Nanobody variants against the molecular chaperone DnaJ

The target is DnaJ from Sulfurospirillum, possibly a single domain of it: MTYNEFEKAVEVMQLCTKVTQENLKARYKELSKLYHPDMPTGDAKKFDELAHAYRLLKTYMQEYKFSFTKEEFSEQHPTILNMEDWLSGRG

The starting binder is a nanobody, numbered sequentially along its chain: QVQLVETGGGLVQAGGSLRLSCATSGFTLDILYMGWYRQAPGKERELVASIWDDGSTNYADSVKGRFTISRDNAKNTISLEMNSLKPDDTAVYYCNIRDYDYPGESNWGQGTQVTVSS

Folding the sequences together gives this model.
């Protein structure tokens, strides 16, 4: 999979920057109902393009190689504002 | 690998009823959409009725009020209840399934013949 293919798939799926596999699946269903050829808003080309994009991104997520580092862990667990430091910093 | 098997077709008099069933074989799929289509000789295949995983349905105008699609999620099957059948309903009926596991693949069965005599 090339970066152009990846970028196109993200654009087709109209994704936010951070999504779970469950979010991706829900987006696919939402757009599938919009584009299905038998619906009033249907478009066979967009429907096929959507299915292809979903397959690419689903595979990307299934084959993702996690880095088990402090940096990646911290990225997934952003710190809530530290109220204790804010209050103590008044000194 | 999904295998689709349509059953319930046959010869029926006008005004009669039939119930078609479509079952998957192999393994359980996370199904997005299931639909019944029909094709009469010399015509293109057309949608008859469809049902999405949230239970929403669509019907062709020619069958509204006469046909009912339903889904049994526990058995992974769909049914098409056909009442007040007309000779114009004569066709081979196919089921089609789209799923979340193999997006982009369209699965069709071999079809079941429905013949409505006047």

All structures and outcomes here are computed, not measured, and may not reflect real binding.

The first mutation is D99T, at a CDR3 position with no steady target contact. Placed in the starting design, it shifts predicted binding strongly for the better. T99 has no steady contact either, but binder D54 gains a salt bridge to target K29. Replacing a charged side chain with a neutral, branched one may alter how the loop sits, though the contacts do not explain so large a gain. This variant becomes the baseline.

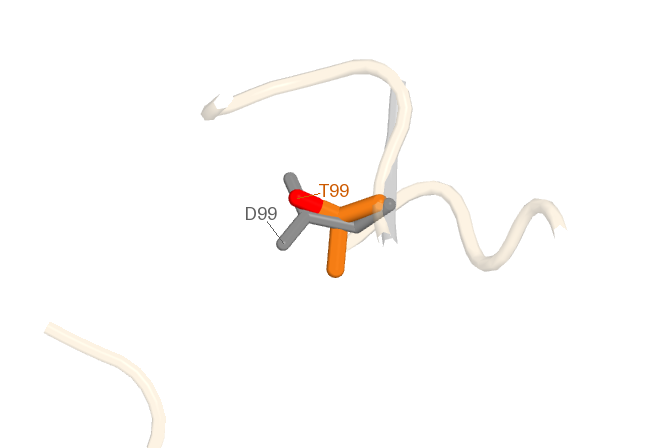
D99T, with no target residue near enough to draw; close-ups show old side chains in gray, new ones in orange and target residues in blue. Dashes in these pictures mark polar contacts in a single prediction; the text goes by what most predictions agree on, which may be fewer bonds.

D53S changes a CDR2 aspartate that forms a salt bridge with target K29. The call on predicted binding is essentially unchanged from the baseline. S53 only grazes K29, while binder D54 now also packs against that lysine. The neighboring aspartate probably makes the charge at 53 dispensable. The baseline keeps D53.

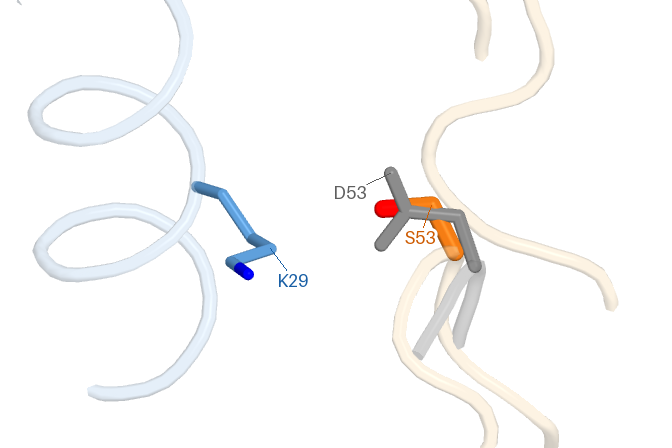
D53S with target K29.

L29F and I31L together change CDR1 residues that have no steady hold on the target. What the pair produces is much weaker predicted binding. Neither new residue makes steady contact, and binder Y100 loses its packing against target Y54. These positions may support the shape of CDR1, but their effects cannot be separated. Both mutations are dropped.

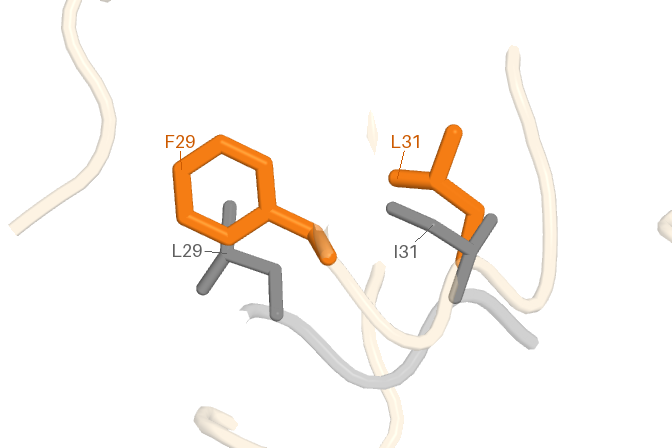
L29F and I31L, with no target residue near enough to draw.

P103L replaces a CDR3 proline that rests on the target's helical residues A51, Y54 and R55 and makes a backbone hydrogen bond to R55. With this variant, binding is expected to decrease relative to the baseline. L103 still packs on A51 and R55 but loses Y54 and the hydrogen bond. Binder Y100 and D101 also lose their backbone bonds to target K58, although D101 gains a salt bridge there and binder Y33 engages target D38. Proline's rigid ring probably holds CDR3 in register, and it stays.

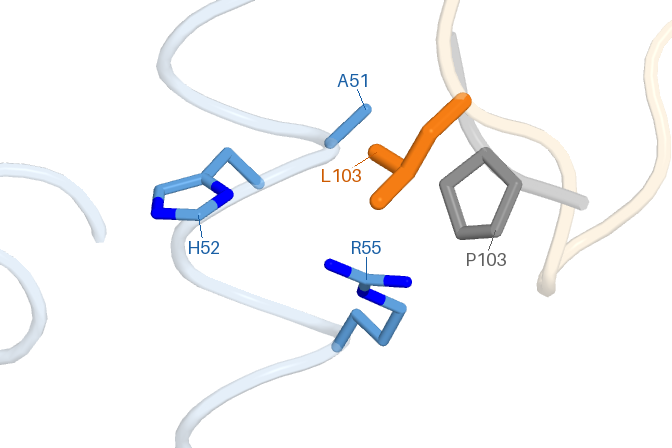
P103L with target A51, H52 and R55, the old binder laid onto the new pose.

L32V shortens a CDR1 leucine that lies against target Y28 and K29. Placed in the baseline, it shifts predicted binding sharply for the worse, and the complex has no reliable pose. Valine is also hydrophobic, but it branches close to the backbone and may not reach the tyrosine ring and the lysine's carbon chain. L32 stays.

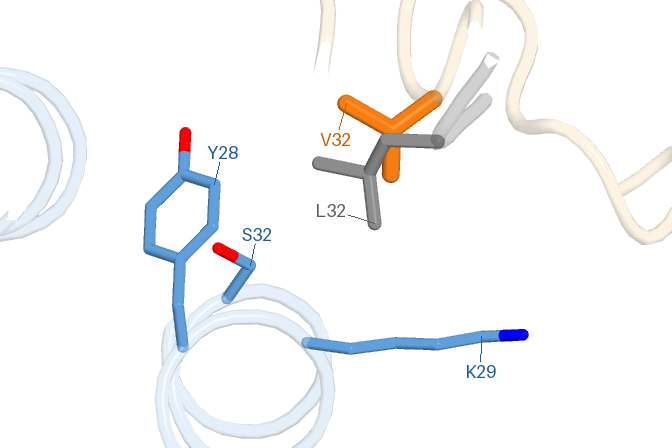
L32V with target Y28, K29 and S32.

D54S removes a CDR2 carboxylate that forms salt bridges with target K29 and K33. The call is greatly weakened predicted binding, with no dependable placement of the binder. Serine cannot balance these lysines' positive charge. The same swap is tolerated at 53, which suggests that 54 is the better-placed acid. D54 stays.

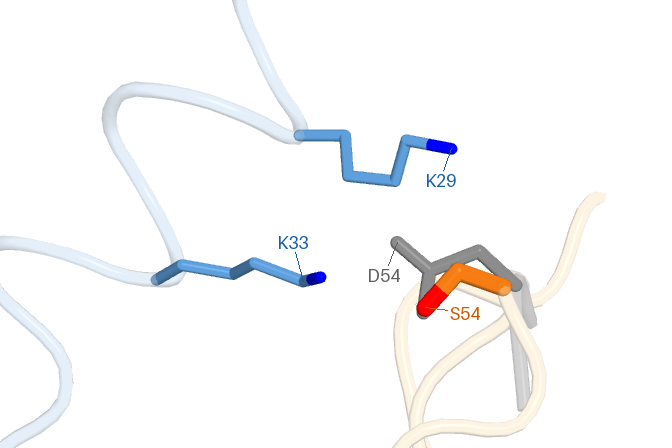
D54S with target K29 and K33, the variant laid onto the earlier design's pose.

Y100N changes a CDR3 tyrosine that packs against target K25, Y28 and Y54 and hydrogen-bonds to K58 through its backbone. The result is much weaker predicted binding and an uncertain pose. A small polar amide probably cannot replace the broad surface that tyrosine offers to the target's aromatic rings. The mutation is dropped.

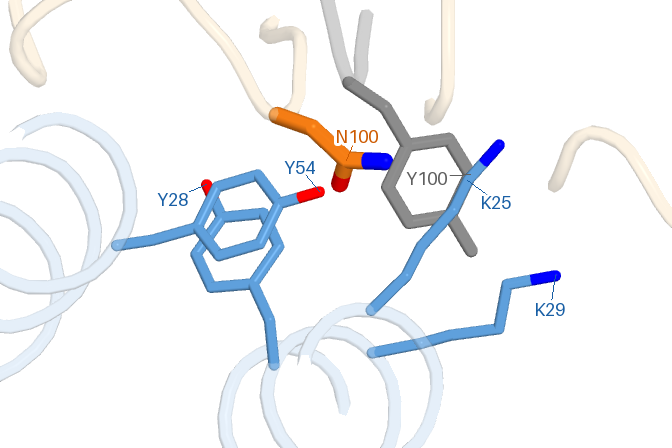
Y100N with target K25, Y28, K29 and Y54.

W52R replaces the CDR2 tryptophan that covers target S32, K33 and H36, where a helix gives way to a loop. Binding is expected to fall far below the baseline, and no convincing pose emerges. Arginine lacks the wide, rigid indole ring and brings positive charge near K33, either of which could matter. W52 stays.

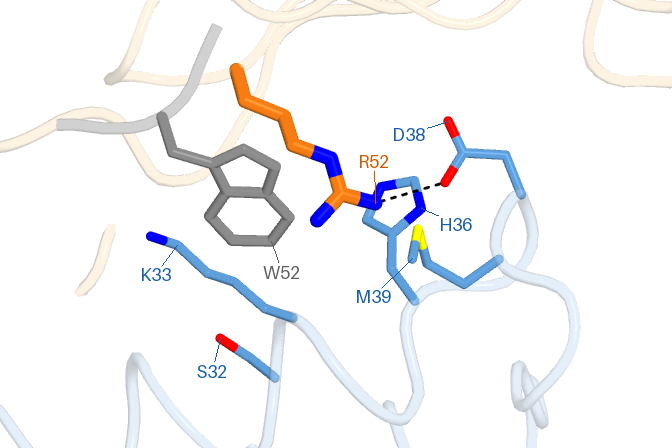
W52R with target S32, K33, H36, D38 and M39.

L32Y and Y100M jointly alter the binder leucine on target Y28 and K29 and the binder tyrosine on target K25, Y28 and Y54. In the baseline, they shift predicted binding unfavorably. Y32 keeps the leucine's packing and adds a hydrogen bond to Y28, while M100 keeps the tyrosine's packing and adds K29. Binder Y33 and W52 also gain contacts with target D38 and M39, respectively.

However, the backbone bonds from binder positions 100 and 101 to target K58 disappear, as do the salt bridge from binder D54 to target K29 and the packing of binder P103 on target A51. The new pair seems to fill the site at the expense of the surrounding geometry. Neither mutation can be blamed alone, and both are dropped.

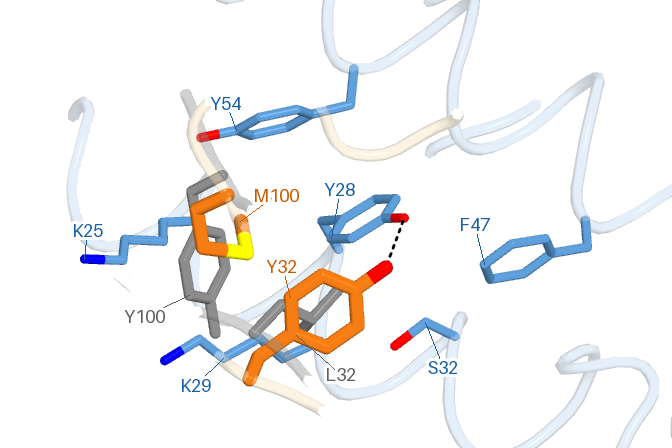
L32Y and Y100M with target K25, Y28, K29, S32, F47 and Y54.

D101S changes a CDR3 aspartate whose backbone hydrogen-bonds to target K58. The call is weakened predicted binding relative to the baseline. S101 keeps that bond, so the contacts do not account for the loss. A longer-range attraction between the acid and the lysine is one possibility. D101 stays.

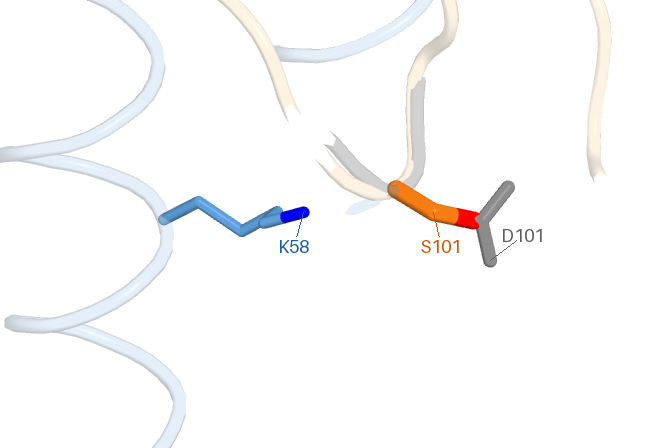
D101S with target K58.

L32P puts proline in place of the binder leucine against target Y28 and K29. This produces much weaker predicted binding, with no trustworthy pose. Like valine, proline has less reach than leucine, and it may also distort the CDR1 backbone. It is not kept.

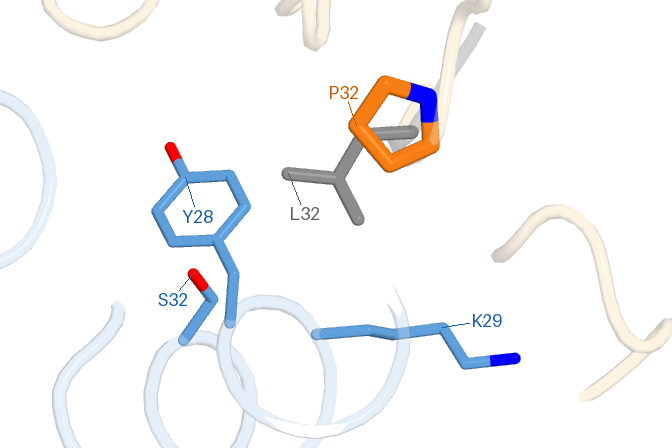
L32P with target Y28, K29 and S32.

Y100L puts an aliphatic side chain where the binder's tyrosine meets target K25, Y28 and Y54. Binding is expected to decrease steeply, and the binder's position becomes uncertain. Hydrophobicity alone seems insufficient, since leucine lacks the tyrosine's length, flat face and hydroxyl. Y100 stays.

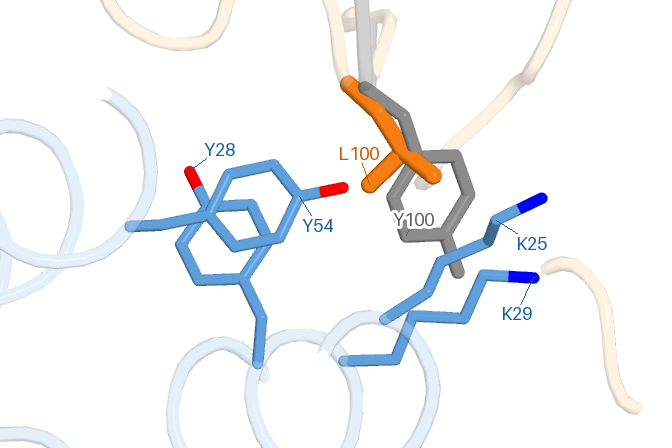
Y100L with target K25, Y28, K29 and Y54.

D54H replaces the binder aspartate paired with target K29 and K33. Placed in the baseline, it shifts predicted binding strongly for the worse and leaves no reliable pose. Bulky histidine fares like small serine, which points to the missing negative charge as the common cause. The mutation is dropped.

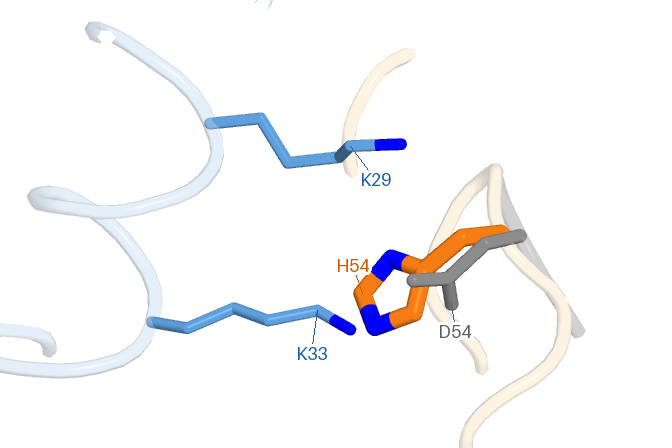
D54H with target K29 and K33, the variant laid onto the earlier design's pose.

W52H puts a smaller aromatic ring in place of the binder tryptophan on target S32, K33 and H36. The call is greatly weakened predicted binding, again without a dependable pose. Histidine is mostly uncharged, so this result and W52R together suggest that the indole's large packing surface is what matters. W52 stays.

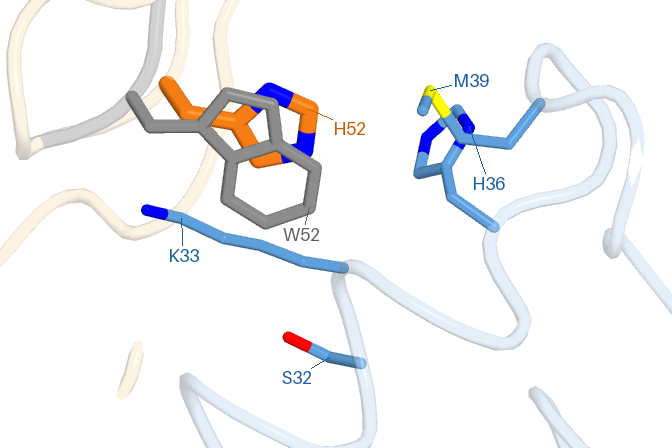
W52H with target S32, K33, H36 and M39.

N58W enlarges a CDR2 residue that touches M39 in the target's loop. What it produces is essentially unaltered predicted binding. W58 also packs on M39 and finds no new partner, so the extra bulk probably has little to bury itself against. The baseline keeps N58.

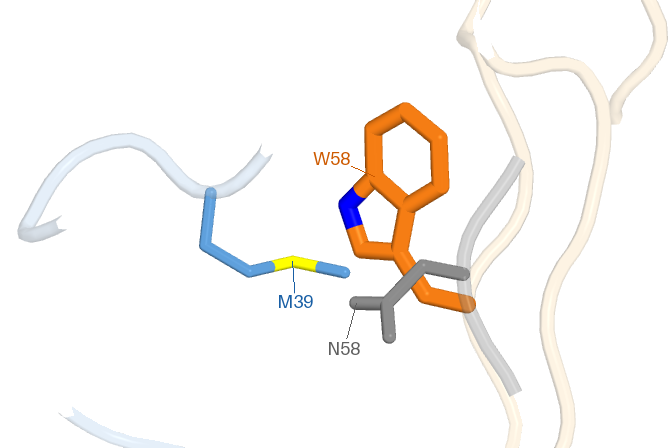
N58W with target M39.

Y100F and G104N come together in CDR3. The first removes the hydroxyl from the tyrosine on target K25, Y28 and Y54, and the second replaces a glycine that only skims target Y28, A51 and R55. Binding is expected to fall far below the baseline. F100 keeps the packing and the backbone bond to target K58 and adds K29, while N104 only brushes target D48, A51, H52 and R55.

Elsewhere, binder R98, Y33 and P103 gain contacts with target D48, D38 and Y28, respectively. Binder D54 loses its salt bridge to target K29, binder N58 leaves target M39, and P103 loses its backbone bond to target R55. The loop may need glycine's flexibility, or the hydroxyl may matter, and this variant cannot tell which. Both mutations are dropped.

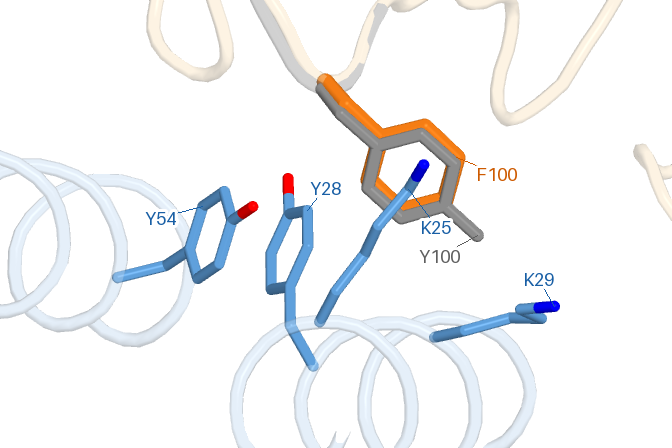
Y100F with target K25, Y28, K29 and Y54.

D53S returns, now paired with R98E. In the baseline, binder D53 forms a salt bridge with target K29, and binder R98 in CDR3 packs against target F47. The pair shifts predicted binding favorably. S53 again only grazes K29, while E98 hydrogen-bonds to target H36. Binder Y33 gains packing and a hydrogen bond with target D38, and binder W52 reaches target M39.

Since D53S alone makes little difference, R98E is the likely driver, although it is not tried by itself. A carboxylate can accept a hydrogen bond from histidine and may suit this lysine-rich face better than arginine does. Both mutations enter the baseline.

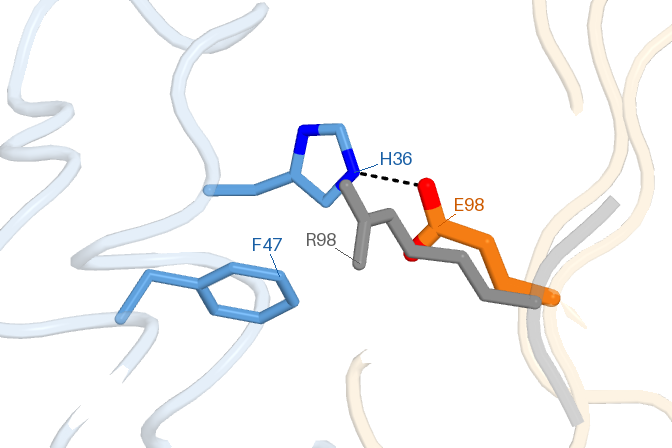
R98E with target H36 and F47.

Y33T shrinks a CDR1 tyrosine that now packs against target H36 and D38 and hydrogen-bonds to D38. The call is weakened predicted binding relative to the new baseline. T33 has no steady target contact. Threonine retains a hydroxyl but is probably too short to deliver it to the target's loop. Y33 stays.

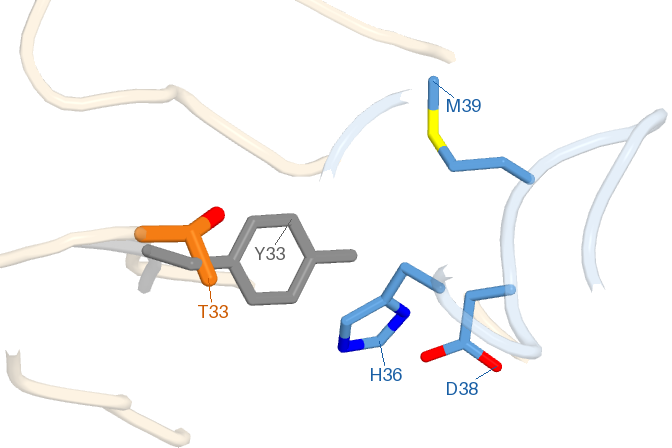
Y33T with target H36, D38 and M39.

S56E changes a CDR2 serine that hydrogen-bonds to target K33. What it produces is tighter predicted binding. E56 forms a salt bridge with K33, and binder Y33 gains packing against target M39. The longer, charged side chain likely complements the lysine better, joining binder D54 around it. The mutation is carried forward.

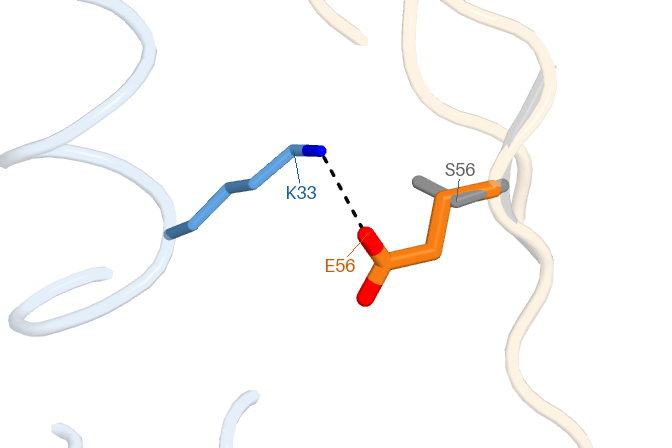
S56E with target K33.

The best design overall carries D53S, S56E, R98E and D99T. It has a confidently modelled interface and is predicted to bind far better than the start.

Its sequence is: QVQLVETGGGLVQAGGSLRLSCATSGFTLDILYMGWYRQAPGKERELVASIWSDGETNYADSVKGRFTISRDNAKNTISLEMNSLKPDDTAVYYCNIETYDYPGESNWGQGTQVTVSS

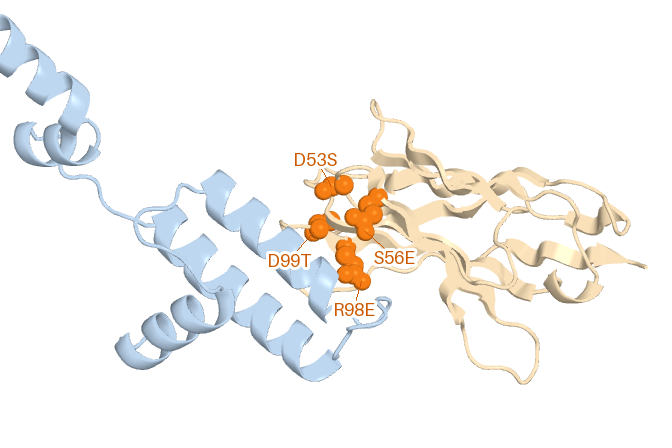
The whole final complex, with the target in pale blue, the binder in pale orange and side chains that differ from the start as orange spheres.

Against this target, the predictions favor acids facing the helical lysines, combined with closely fitted packing. Target K29 and K33 are served by aspartate at binder position 54, with glutamate at 56 adding to K33, while the acid at 53 is dispensable. The target surface formed by K25, Y28, K29 and Y54 favors leucine at binder 32 and tyrosine at binder 100. Binder P103 and D101 are preferred beside target R55 and K58, and threonine is favored over aspartate at binder 99 despite making no steady contact.

Around the target's H36, D38 and M39 loop, the predictions favor tryptophan at binder 52, tyrosine at 33 and probably glutamate at 98, with no benefit from extra bulk at 58. Binder D30 on target K25, and framework Y37 and L47 on target D38, also contribute contacts but are untested.

The predictions argue against smaller side chains at binder 32, 33, 52 and 100, against removing the charge at 54 or 101, and against swapping the proline at 103 for leucine. They also call for care with binder residues that hardly meet the target, since variants involving 29, 31 and 104 fare poorly. New contacts alone are no guide, as several variants gain them while losing CDR3 backbone hydrogen bonds and are predicted to bind more weakly.